# Side-chain replacements in a minibinder against a BolA/IbaG family protein

The target is a bacterial BolA/IbaG family iron-sulfur metabolism protein.

Target sequence: MTPEQVKLRIQEKLGPGTEAEIIDLTGTMDHYQAIIISPSFEGKMMMEQHRMVMGTLQAEIDSGEVHALTMRTFSPDQYKKYIGG

Starting binder sequence: MSRAEEVKEIIKRVAKKNGITKYKIKEVEEGLSRQAVLILTKNGKLSFLALDIDFLLDDEVEQLADEFIKEFKKSDEPVILFFPFIFKKALQQ

All structures and binding effects described here are predicted by computation, not measured in a laboratory.

## Binder helix 2 and the preceding strand and loop

How is binding affected by D52F together with E71Q?

Prediction: Very negatively. In the starting design, binder D52 on strand 3 rests against target T70, and binder E71 on helix 2 forms a salt bridge with target R51. The mutant cannot be placed reliably on the target. Added bulk at 52 or the missing charge at 71 could be responsible.

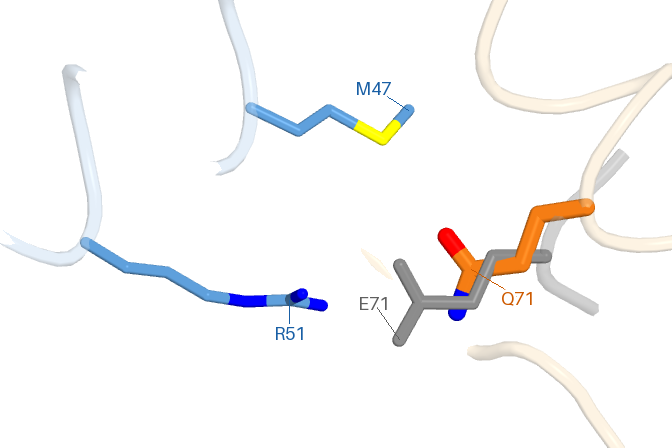
E71Q, with the old side chain in gray, the new one in orange, and target M47 and R51 in blue. Only one of the repeated predictions is pictured each time, with dashes for its possible hydrogen bonds; the text follows the consensus of the predictions, so the two can differ.

What effect does Q63F have on the binder's affinity for the target?

Prediction: Affinity decreases sharply. Binder Q63, on helix 2, lies against target M46, and with phenylalanine there no convincing complex emerges. Aromatic rings often pair well with methionine, but this rigid one may not fit the available space.

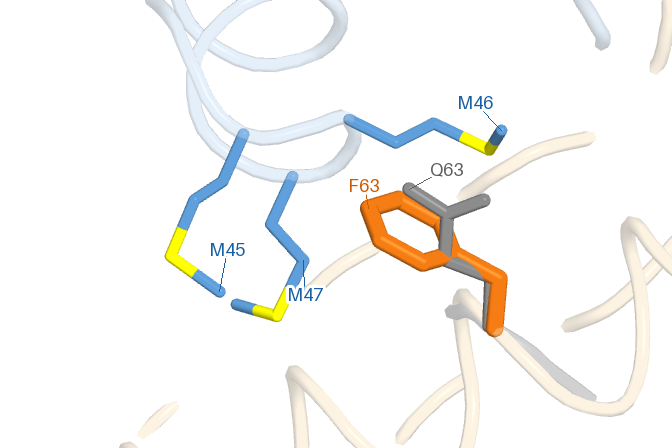
Q63F laid onto the earlier design's pose, with target M45, M46 and M47.

Should I prioritize F55Y with E67Q when choosing which binders to make?

Prediction: No, deprioritize it; binding falls steeply. Binder loop residue F55 nestles among target strand residues Q33, A34, T70, M71 and R72. Binder E67 hydrogen-bonds to the backbone of target M46 and M47, at the start of a helix, where negative charge is generally favorable. The mutant's placement is uncertain, perhaps because it buries a hydroxyl, removes that charge, or both.

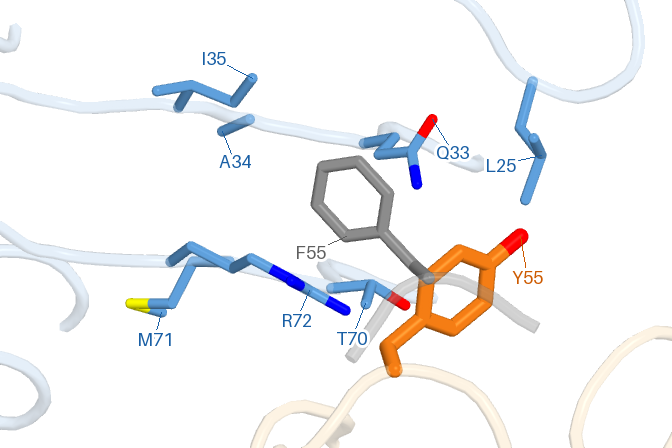
F55Y among target residues including Q33, A34, T70, M71 and R72.

How is binding affected by Q63I?

Prediction: It isn't, really. Isoleucine keeps the contact with target M46, although binder F68 loses touch with target M47. Position 63 apparently accepts a hydrophobic side chain, which suggests that the trouble with phenylalanine is size or shape. The replacement is not kept.

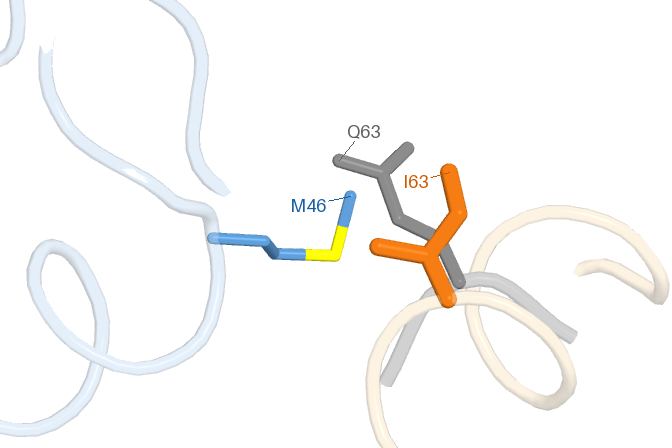
Q63I beside target M46.

## Binder strand 1, the loops and helix 3

What do E30L and F55E together do to affinity?

Prediction: Affinity decreases greatly. Binder E30, on strand 1, hydrogen-bonds to target H31, which a leucine side chain cannot do. Glutamate at binder position 55 puts a charge where an aromatic ring covers the target's strands. No dependable bound arrangement results, and either replacement could be the cause.

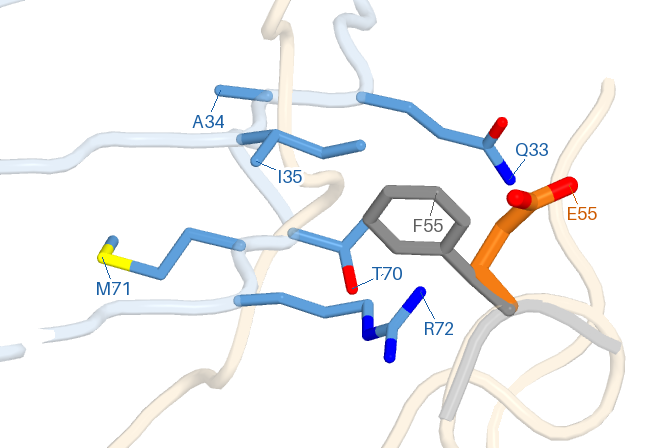
F55E superimposed on the earlier design's pose, with target Q33, A34, I35, T70, M71 and R72.

Is F82Y with I86R a mutant to prioritize?

Prediction: No particular reason; binding is essentially unchanged. Binder loop residue F82 only grazes target M54, while binder I86 on helix 3 meets target A68. Neither new side chain holds a lasting contact, and the binder's F68, L81 and F83 lose their contacts with target M47, R51 and H67, respectively. These losses seem to cost little, and the starting design remains the best design so far.

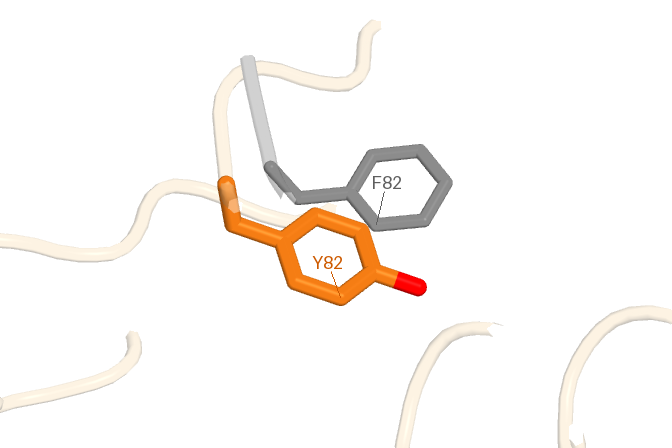
F82Y, with no target residue near enough to be drawn.

## Around the target's M46 helix and T70 strand

How does binding respond to L64V?

Prediction: Negatively. From helix 2, binder L64 reaches target M46, M47 and H50, whereas valine reaches only M46. Both side chains are hydrophobic, so the shorter reach is a likely cause, though valine is also less suited to a helix.

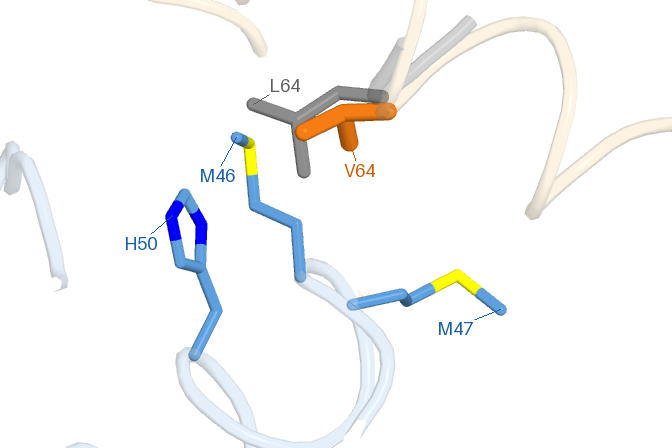
L64V with target M46, M47 and H50.

What is the effect on affinity of E67M combined with F85L?

Prediction: Affinity drops a long way. Methionine cannot accept the hydrogen bonds from the backbone of target M46 and M47 as binder E67 does, and leucine replaces a ring on binder helix 3 that leans on target H67. The mutant has no trustworthy docked position. The hydrogen bonds are a plausible explanation, but this pair does not isolate them.

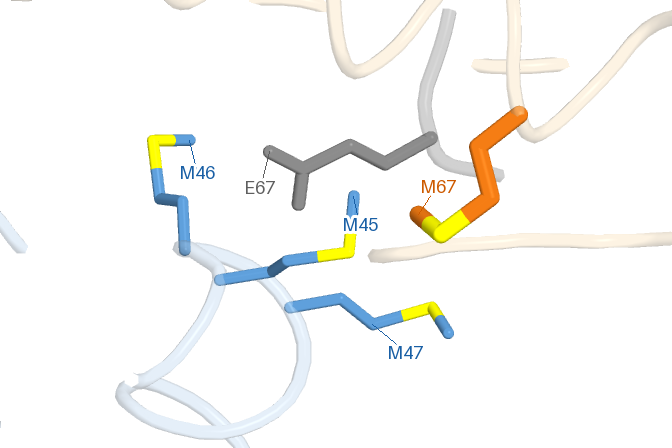
E67M next to target M45, M46 and M47.

Should D52H be high on my list of binders to make?

Prediction: No, move it down; binding falls. Histidine touches target T70 just as binder D52 does, so the contacts do not explain the loss. The small size or negative charge of aspartate may matter here.

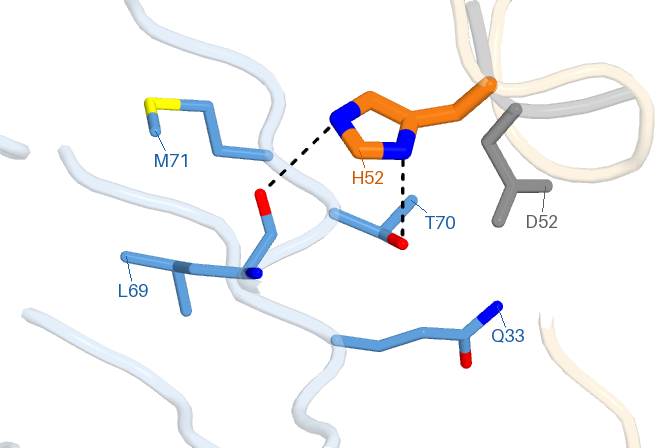
D52H with target Q33, L69, T70 and M71.

How is binding affected by L64M plus E67W?

Prediction: Negatively. Binder M64 retains target M46 and M47 but not H50. Binder W67 lies against target M47 and R51, giving up glutamate's hydrogen bonds to the target backbone. Other contacts shift, and new hydrogen bonds join binder D52 to target T70 and the binder F55 backbone to target R72, apparently without making up for the losses along helix 2.

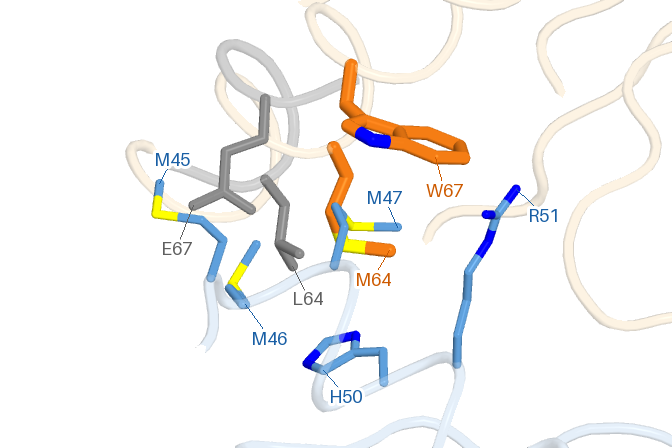
E67W and L64M with target M45, M46, M47, H50 and R51.

## Binder helix 3, strand 2 and the loops

What effect does F85R have on affinity?

Prediction: Affinity increases. Arginine on binder helix 3 keeps phenylalanine's contact with target H67, and binder L32 gains one with target T26. A flexible side chain may suit this spot better than a ring, though the local contacts give no clear reason. This mutant becomes the best design so far, and F85R is carried forward.

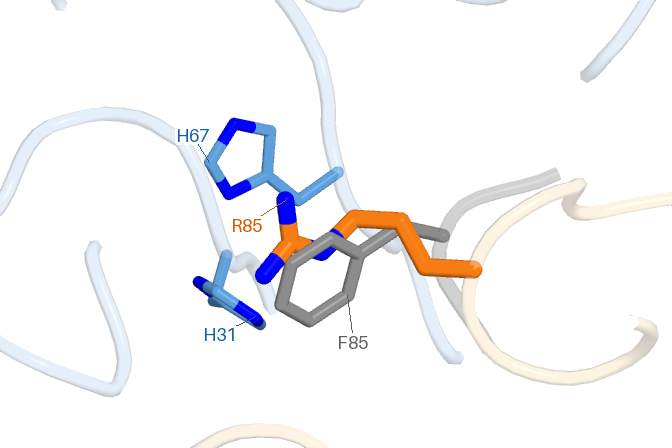
F85R with target H31 and H67.

Should I prioritize adding L32Y and F55T?

Prediction: No, deprioritize the pair; binding falls. Binder loop residue L32 touches target L25 and T26, but tyrosine keeps only T26. Threonine at binder position 55 retains target Q33 and loses A34, T70, M71 and R72. Uncovering that strand surface is probably costly, although the tyrosine may contribute too.

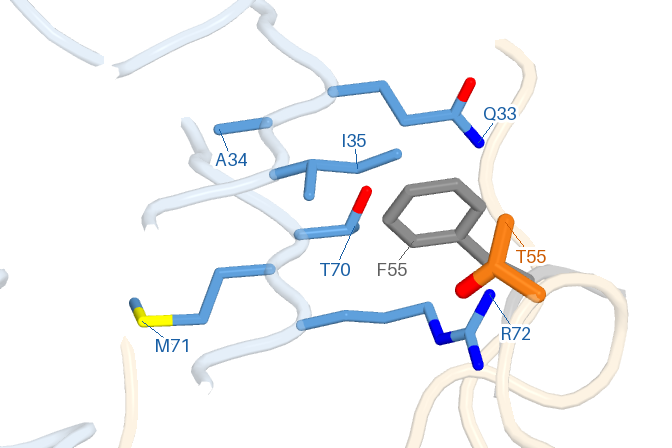
F55T with target Q33, A34, I35, T70, M71 and R72.

How is binding affected by Q35F together with F82A?

Prediction: Positively. Binder Q35, on strand 2, has no stable target partner, whereas phenylalanine reaches target T70. Binder position 82 only brushes the target before and after, and neighboring L81 loses target M54. The new packing, the removal of a little-used ring, or both may help. Both replacements join F85R in the best design so far.

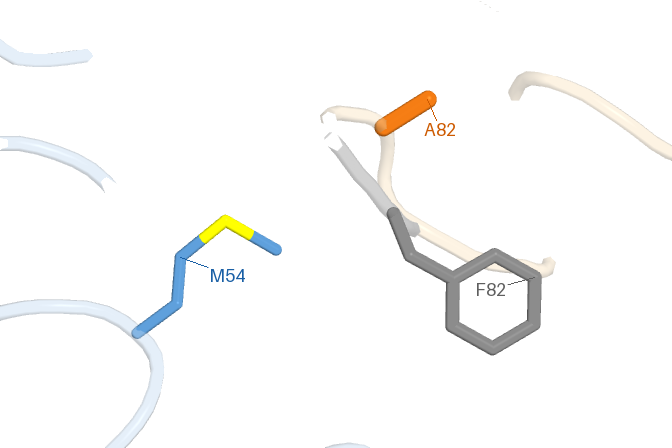
F82A near target M54.

What happens to affinity with E9K and L32G?

Prediction: There is no discernible effect. Binder position 9, on helix 1, makes no persistent target contact with either charge. Glycine at binder position 32 gives up the contact with target T26, which suggests that this contact contributes little. Neither replacement is kept.

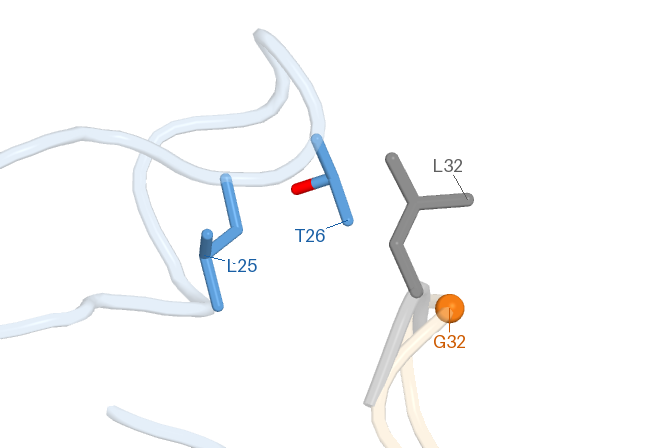
L32G with target L25 and T26.

## Around target H50 and the stretch from H67 to T70

Does L81Y with F83N deserve priority?

Prediction: No; binding falls. In the loop before binder helix 3, tyrosine at 81 gains a hydrogen bond to target H50 but loses R51. Binder F83 spans target M54, I61, H67, A68 and L69, while asparagine touches A68 and hydrogen-bonds to the L69 backbone. The new polar bonds may not repay the lost packing and the cost of shedding water.

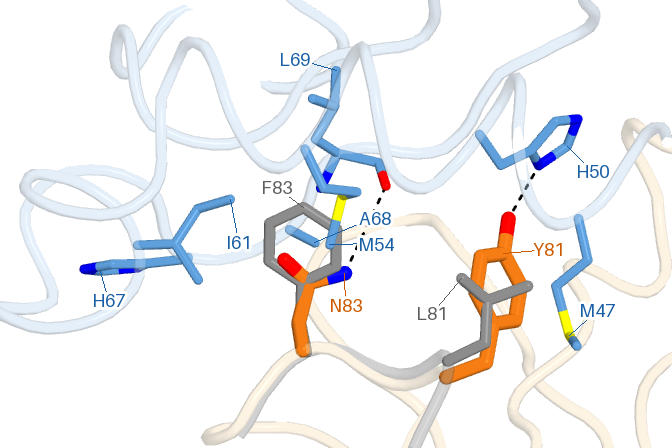
F83N and L81Y with target M47, H50, M54, I61, H67, A68 and L69.

How is binding affected by F83V?

Prediction: Hardly at all. Valine keeps only target I61 from the ring's partners, binder L81 regains target M54, and binder F35 loses target T70. Contacts alone would suggest a penalty, so perhaps the loop repacks around a smaller nonpolar residue. The best design so far keeps F83.

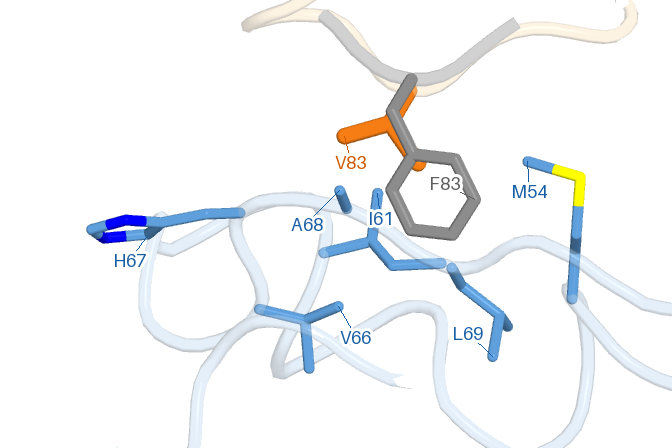
F83V with target M54, I61, V66, H67, A68 and L69.

What effect does R85L have on affinity?

Prediction: None that is discernible. Leucine sits against target H67 as arginine does. The earlier gain at binder position 85 therefore seems to owe more to replacing phenylalanine than to adding positive charge. This also points toward E67M as the harmful partner of F85L, although the background differs. R85 stays.

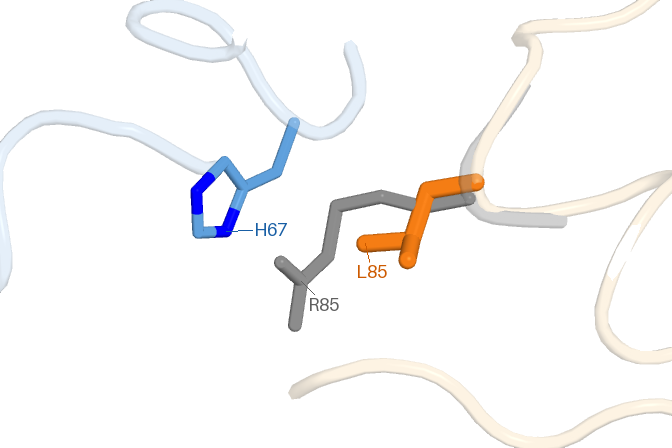
R85L beside target H67.

Should I prioritize D52L when choosing which binders to make?

Prediction: No, deprioritize it; binding falls sharply. In the best design so far, binder D52 both touches and hydrogen-bonds to target T70. Leucine has a similar branched shape and keeps the contact, but cannot form the bond. Together with D52H, this suggests that the site prefers a compact hydrogen-bond acceptor.

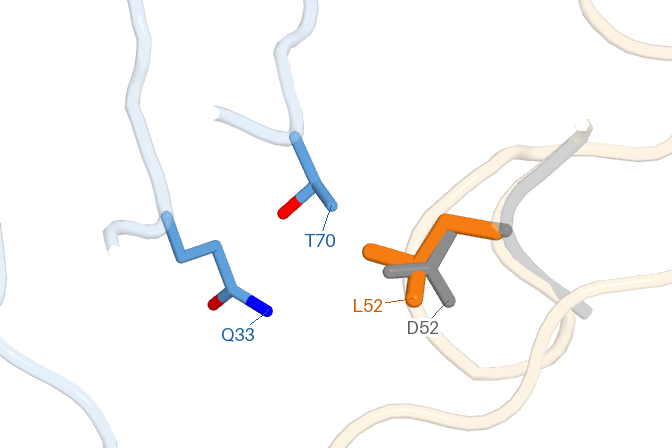
D52L with target Q33 and T70.

## The whole interface

The best design overall carries Q35F, F82A and F85R. It is predicted to bind far better than the starting design, and its interface is modelled with confidence.

Final binder sequence: MSRAEEVKEIIKRVAKKNGITKYKIKEVEEGLSRFAVLILTKNGKLSFLALDIDFLLDDEVEQLADEFIKEFKKSDEPVILAFPRIFKKALQQ

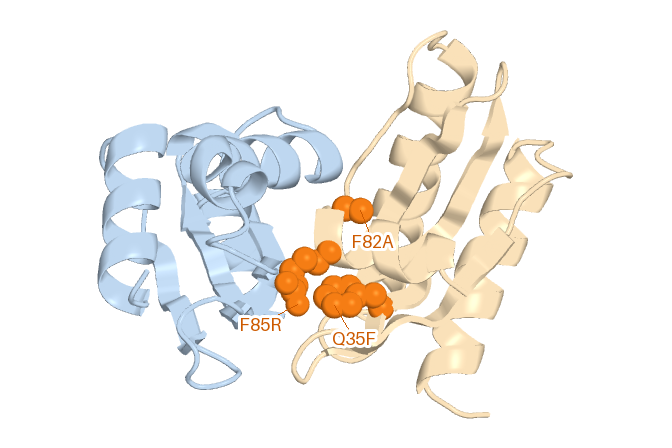
The final complex, with the target in pale blue, the binder in pale orange and the side chains that differ from the start as orange spheres.

Against the target's strands, the predictions favor a small polar aspartate at binder position 52, beside target T70, and a phenylalanine at binder position 55. Against the target's methionine-rich helix, they favor leucine's nonpolar reach at binder position 64, glutamate at 67 for the exposed target backbone, and glutamate at 71 opposite target R51. The evidence for 55, 67 and 71 comes only from paired replacements.

Elsewhere on the binder, the predictions favor F35 and A82 as a pair, and arginine or leucine over phenylalanine at 85. Nonpolar residues appear to suit 81 and 83, with valine sufficient at 83, while positions 9, 32 and 86 seem tolerant. The changes to avoid for predicted binding are larger or hydrophobic side chains at 52, phenylalanine at 63 and valine at 64, and probably also polar replacements at 55, loss of the glutamate at 67, and the polar pair Y81 and N83.